Scientist: The target is prefoldin subunit 6 from an unclassified Amoebophrya, possibly just one domain: MVASSGNARGGGPVSQPSPEVTALATEFRELQKQLQTNYDSRMKLLTQQEENQTVAKEFAILEQDGVVYKLIGPVLVRQNLEDAKGNVDKRLNYIKEELDRADKVIVELEKDLEGKKVKLTDLMSAGGAAAPATQPAK

The starting minibinder is: MSSKKLSGKDFIIVDISFGDDIDLYLIISPKASISELKEFLEEVSALEKKHNSEVYKAIKRLLKALIEEKEKEQ

Predicted structure:
Amino acid sequence: MVASSGNARGGGPVSQPSPEVTALATEFRELQKQLQTNYDSRMKLLTQQEENQTVAKEFAILEQDGVVYKLIGPVLVRQNLEDAKGNVDKRLNYIKEELDRADKVIVELEKDLEGKKVKLTDLMSAGGAAAPATQPAK
Amino acid sequence: MSSKKLSGKDFIIVDISFGDDIDLYLIISPKASISELKEFLEEVSALEKKHNSEVYKAIKRLLKALIEEKEKEQ
Repeated sequence: MVASSGNARGGGPVSQPSPEVTALATEFRELQKQLQTNYDSRMKLLTQQEENQTVAKEFAILEQDGVVYKLIGPVLVRQNLEDAKGNVDKRLNYIKEELDRADKVIVELEKDLEGKKVKLTDLMSAGGAAAPATQPAK
Repeated sequence: MSSKKLSGKDFIIVDISFGDDIDLYLIISPKASISELKEFLEEVSALEKKHNSEVYKAIKRLLKALIEEKEKEQ
């Protein structure tokens, strides 16, 4: 029996949280999963950014008479150096945009998660005599 | 990633990742001599045996073609 003083609702041998608390806890868990996924994606983007920045530095100091080959499938194909530089620059721009987008999504998810945490805390406080479920603030 | 350690001053292997793709670039000086290209081919061949990589196989094929082309110019 999880119930202590203040449990106002019973259903069977174990006190169960209200449908509102159960739904909110589920939403909270889903937001946590989404947030973790976005953190992982952001970390991957940062790694790719660093790698591409290093390549851009290597291309920037390369002599103009260097011949560049790119691996396409099983074959190394000659490339124009300016095209290779441009390709890396385009990737860096794309990665920067994706990082900015990921940061915005993370901020919004963090705000939504905090809001649900506050609501759970409030429902559990208002239910001092009701069926508490989880203490997400603790 | 960059492999300036693989060859003399005229050869650089650069690889980068983007999403799930990996792009590899090989940079070769047009002034590289037949002797330098053959030396690089030996180094890549040793790396291929060690790593058994399709990348090094592709580099070997290119170097052999470049050596043949330069030998025809002699």

How does it sit?

Colleague: The structures and outcomes here are all predictions, untested by experiment. The binder's third strand pairs with a target strand, with Leu24, Leu26 and Ile28 making backbone hydrogen bonds to the target's Leu71, Tyr69 and Val67. Its second strand lies against the target's helices, and its second helix covers the target's Leu76.

Scientist: In the model, does L26F+R61S tighten or loosen the complex?

Colleague: It loosens it greatly, leaving no reliable pose. The binder's Leu26 packed on the target's Leu76, and Arg61 hydrogen-bonded to the backbone of target Pro74. Neither edit can be blamed individually.

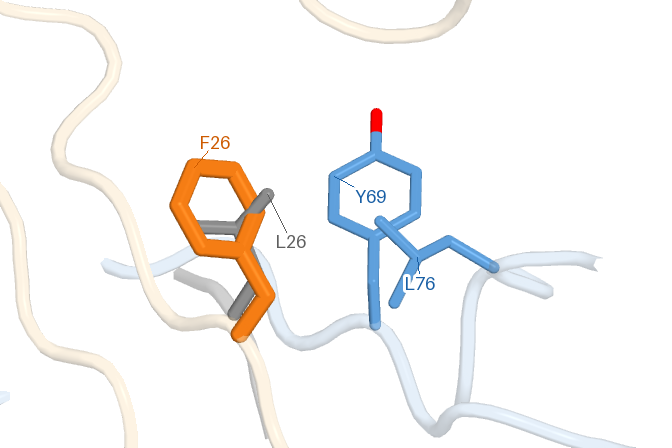
L26F near target Tyr69 and Leu76, with the old side chain gray, the new one orange and target residues blue. The close-ups each come from a single predicted structure, whose polar contacts are dashed; a bond that most other predictions lack is treated as absent in the text.

Scientist: What is Y25W+I28V predicted to do to binding?

Colleague: Weaken it. The binder's Trp25 keeps tyrosine's packing and reaches target Gln79, but loses the hydrogen bond to target Asn87. Binder Asp23 also stops packing on target Arg91, while Val28 keeps isoleucine's contacts. Those losses may contribute.

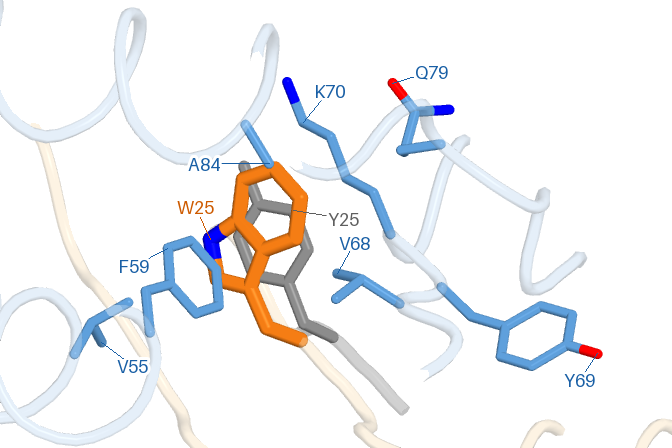
Y25W among target Phe59, Val68, Lys70, Gln79 and Ala84.

Scientist: Would dropping D15E+L24M+L26R mean missing a better binder?

Colleague: No, predicted binding declines, and the pose is uncertain. The binder's Asp15 had no steady contact, but its two leucines packed on target Leu71 and Leu76. Arginine's charge may suit that greasy patch poorly.

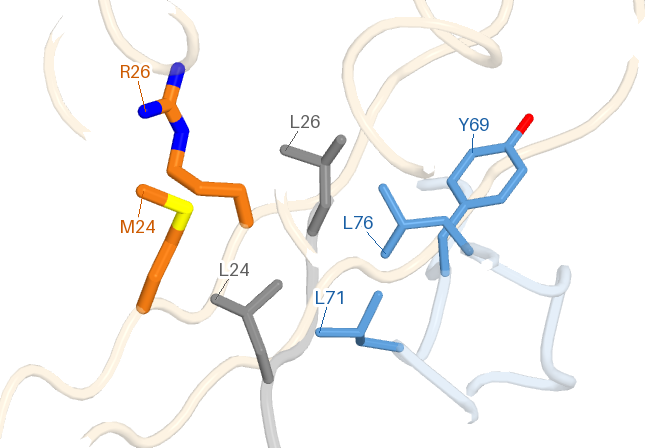
L26R and L24M, laid onto the earlier pose, near target Tyr69, Leu71 and Leu76.

Scientist: Is S17T+F18A+L62Y expected to bind less or more avidly than the baseline?

Colleague: Far less, with no dependable pose. The binder's Ser17 only grazed the target, but Phe18 packed on target Arg91, Tyr94 and Ile95, which alanine could hardly cover. Tyrosine at binder position 62 might also crowd target Tyr69 and Leu76.

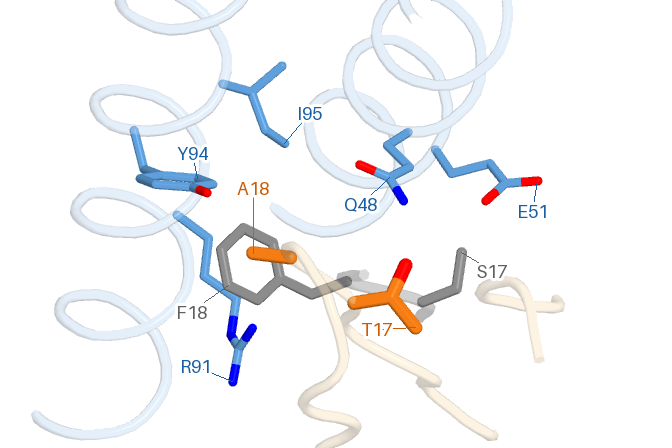
F18A and S17T near target Gln48, Glu51, Arg91, Tyr94 and Ile95.

Scientist: True or false: L24E+L26M+L62H binds less tightly in the model.

Colleague: True, much less, and no clear placement emerges. All three binder leucines met the target's patch of Tyr69, Leu71 and Leu76, where burying a glutamate would plausibly be costly.

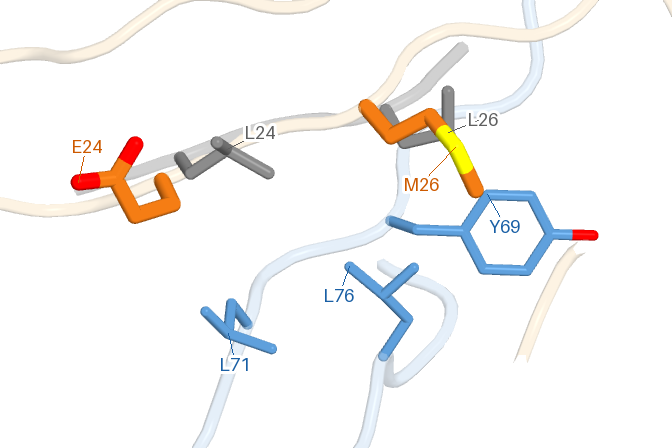
L26M and L24E beside target Tyr69, Leu71 and Leu76.

Scientist: Is K4R+R61Y neutral for predicted binding?

Colleague: Yes, roughly, so the baseline stays. Binder position 4 has no steady contact either way. Tyr61 gives up the hydrogen bond to target Pro74, and binder Lys31 loses its salt bridge to target Asp65, so both links look dispensable.

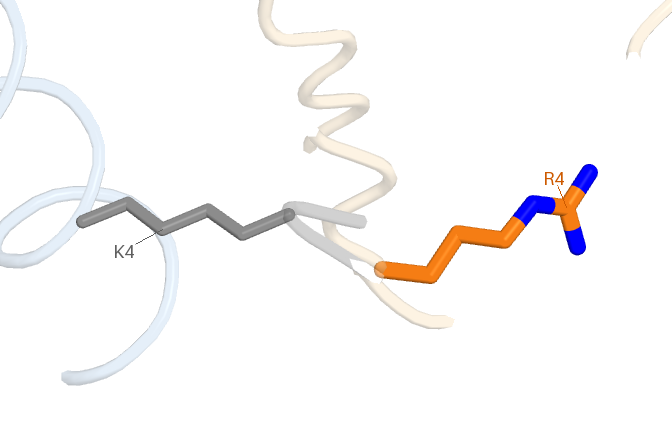
K4R, with the old binder laid onto the new pose and no target residue close enough to draw.

Scientist: Does I12T+L62T tighten or loosen the modelled complex?

Colleague: It tightens it and becomes the baseline. The binder's Thr12 brushes target Glu58, and the smaller Thr62 still packs on target Tyr69 and Leu76. Binder Leu26 replaces Ile28 against that tyrosine, and Lys31 switches from target Asp65 to Glu63. The strand may settle better, though neither edit is isolated.

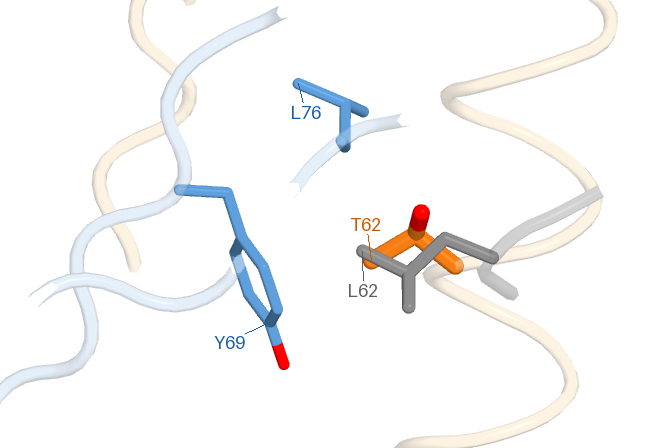
L62T against target Tyr69 and Leu76.

Scientist: What consequence is predicted for Y25H+I27V?

Colleague: Much weaker binding, without a trustworthy pose. The binder's Tyr25 and Ile27 both packed on target Phe59. Histidine is smaller and more polar than tyrosine, so it may cover that surface poorly.

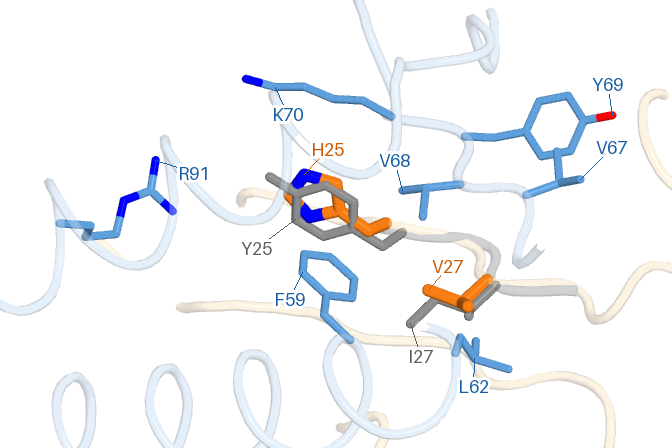
Y25H and I27V near target Phe59, Leu62, Val68 and Lys70.

Scientist: I'm tempted to drop L26I+I28F+T62I. Would I lose a better binder?

Colleague: No, predicted binding falls sharply and the pose is unresolved. Binder positions 26 and 28 paired with the target strand, and 26 and 62 shared target Tyr69 and Leu76. Altered branching and extra bulk may disturb that fit.

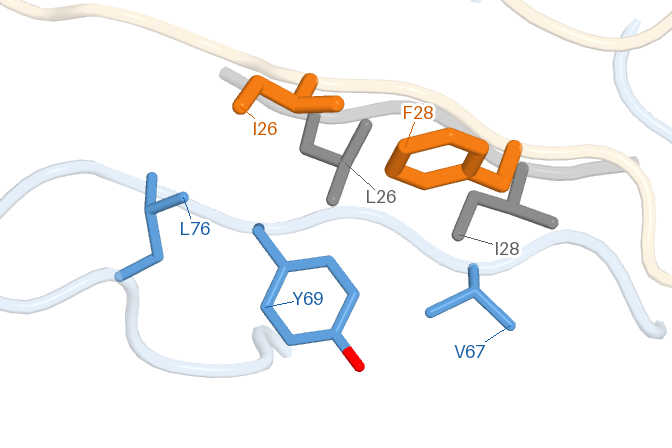
L26I and I28F near target Val67, Tyr69 and Leu76.

Scientist: Should F18W+Y25W bind less or more avidly than the baseline?

Colleague: More avidly in the model, so both edits carry forward. The binder's Trp18 adds target Gln48 to its contacts, Trp25 adds target Val55 and Ala84, and Thr12 now hydrogen-bonds to target Glu58. Broader rings may outweigh the hydrogen bonds lost to target Glu51 and Gln48. Y25W fared worse in earlier company, so context seems to matter.

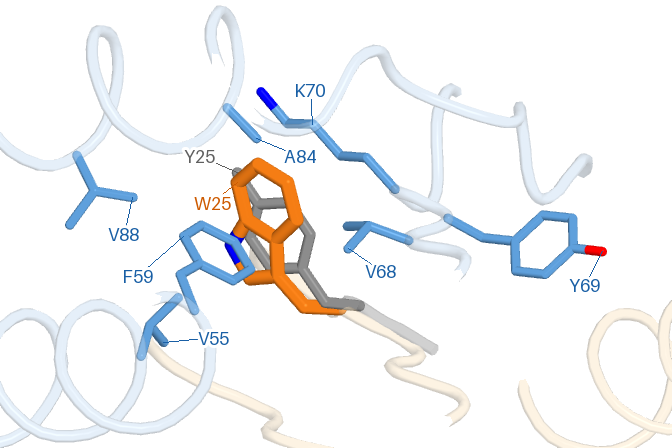
Y25W among target Val55, Phe59, Val68, Lys70 and Ala84.

Scientist: True or false: I16V+L26F+I27V is predicted to bind less tightly.

Colleague: True. The binder's shorter valines lose contacts, Val16 with target Val55 and Val27 with target Glu58. Phe26 keeps leucine's contacts, so phenylalanine can fit there, and the thinner packing elsewhere may be the cost.

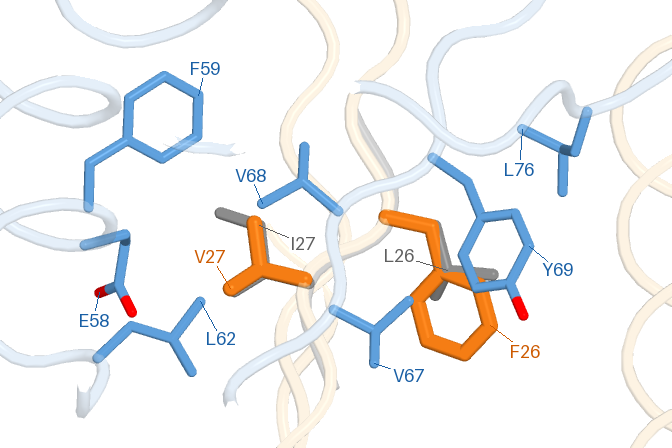
I27V and L26F near target Glu58, Phe59, Leu62, Tyr69 and Leu76.

Scientist: Is W25M+L66W a neutral change?

Colleague: No, it's predicted to be very detrimental, with no convincing pose. Methionine probably cannot replace the binder's broad ring against target Val55, Phe59 and Val68. Binder Leu66 only skimmed target Tyr69, and tryptophan there could add crowding.

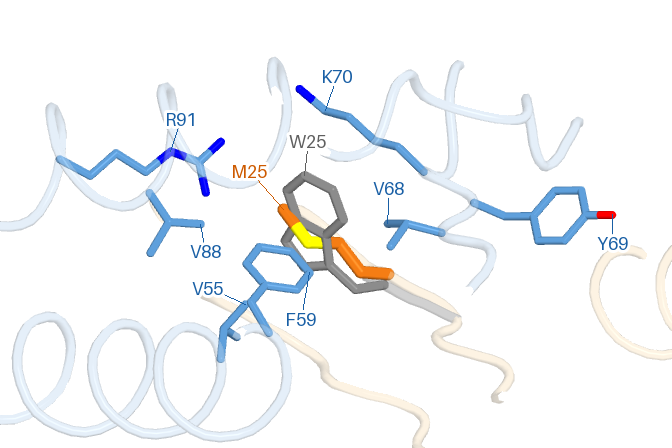
W25M near target Val55, Phe59, Val68 and Lys70.

Scientist: In the model, does D23V+I27T+P30G tighten or loosen the complex?

Colleague: Neither appreciably, so the baseline stands. The binder's Val23 trades salt bridges with target Lys70 and Arg91 for packing on the arginine. Thr27 keeps target Phe59 and Leu62 but loses Glu58, while Gly30 retains only light contact with the target's loop.

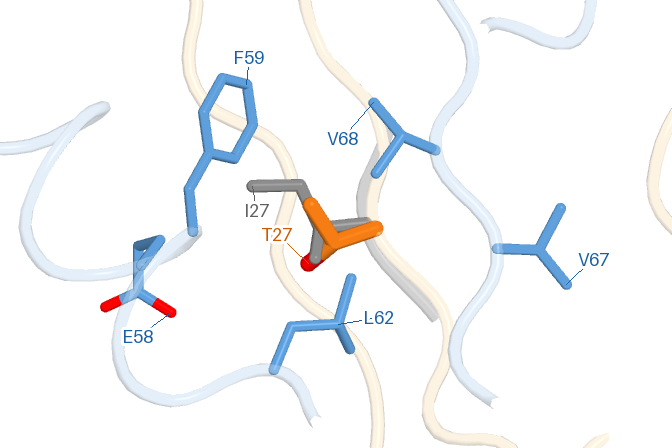
I27T near target Glu58, Phe59 and Leu62.

Scientist: What does G19Q+I27T+P30G do to predicted binding?

Colleague: It strengthens it, giving a new baseline. The binder's Thr27 and Gly30 behave as before, and Gln19, like glycine, just grazes target Gln48, so new contacts don't explain the gain. Compared with the previous design, keeping Asp23, adding Gln19 or both may help.

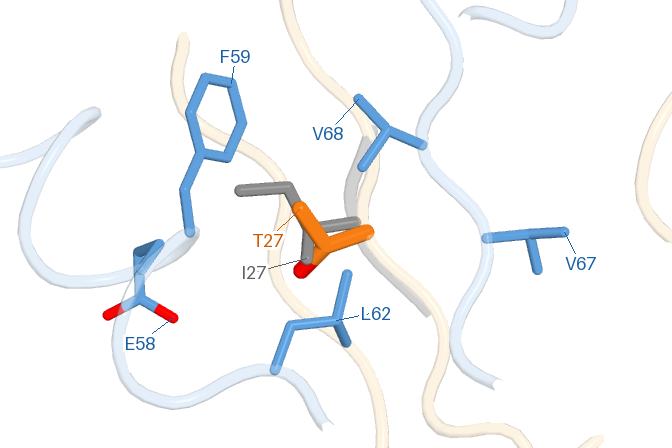
I27T beside target Glu58, Phe59, Leu62 and Val68.

Scientist: Would skipping S2E+I28V mean missing a better binder?

Colleague: No, predicted binding is about the same, and the baseline stays. The binder's Glu2 loses a faint contact with target Glu51. Val28 keeps its backbone bond to target Val67 but no longer packs on it, while binder Glu69 gains a salt bridge to target Arg78.

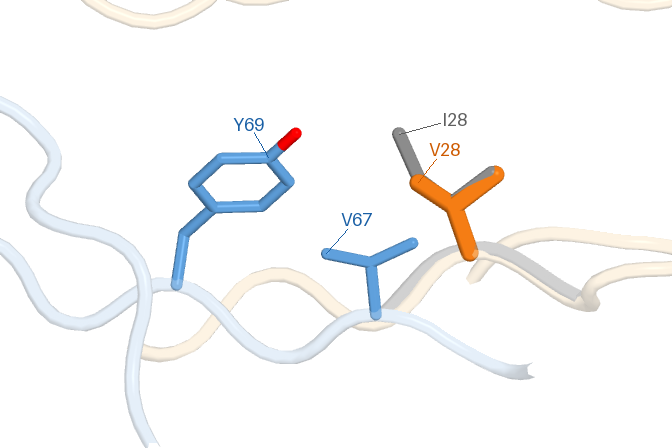
I28V near target Val67 and Tyr69.

Scientist: Is W18Y+G30L expected to bind less or more avidly?

Colleague: Far less. Yet the binder's Tyr18 retains target Arg91, Tyr94 and Ile95, and Leu30 adds packing on target Asp65, Gly66 and Val67. The contacts don't account for the drop.

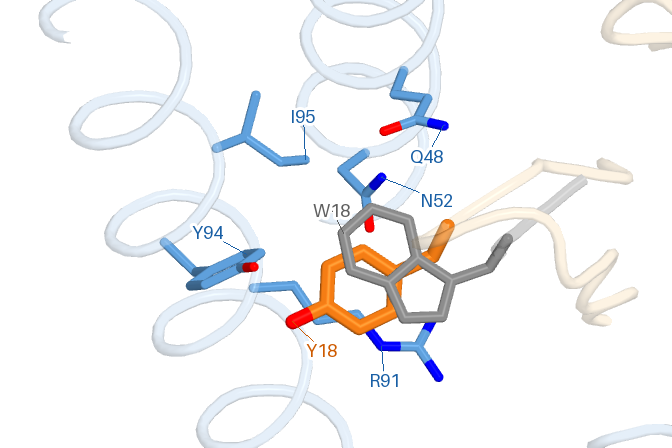
W18Y near target Arg91, Tyr94 and Ile95.

Scientist: Which design is best overall?

Colleague: The one carrying I12T+F18W+G19Q+Y25W+I27T+P30G+L62T, predicted to bind far better than the start, with a confidently modelled interface: MSSKKLSGKDFTIVDISWQDDIDLWLTISGKASISELKEFLEEVSALEKKHNSEVYKAIKRTLKALIEEKEKEQ

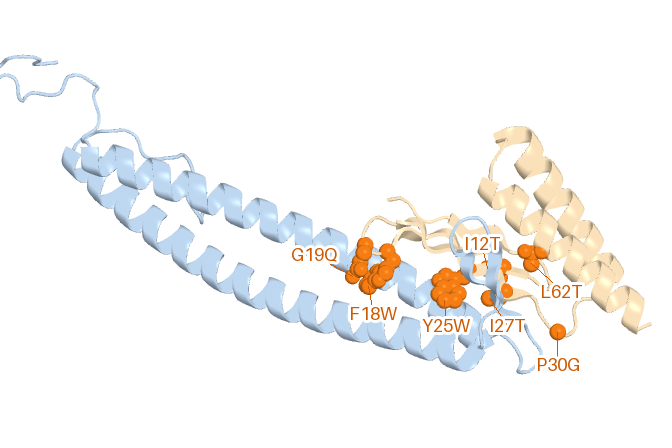
The final complex, with the target pale blue, the binder pale orange and changed side chains as orange spheres.

Scientist: So what does this target want?

Colleague: The predictions favor strand pairing through binder positions 24, 26 and 28, with leucines at 24 and 26 covering the target's Leu71, Tyr69 and Leu76. They favor broad aromatics, here tryptophans, at 18 against target Arg91, Tyr94 and Ile95, and at 25 against target Val55, Phe59 and Val68. On the binder, threonine suits 12, beside target Glu58, and also 27 and 62. The best design retains Ile16, and Asp23 pairs with target Lys70 and Arg91.

They lean against charges at binder positions 24 and 26, small or nonaromatic side chains at 18 and 25, and extra bulk at 28, 30, 62 and 66. Every edit came with others, so these preferences remain inferences.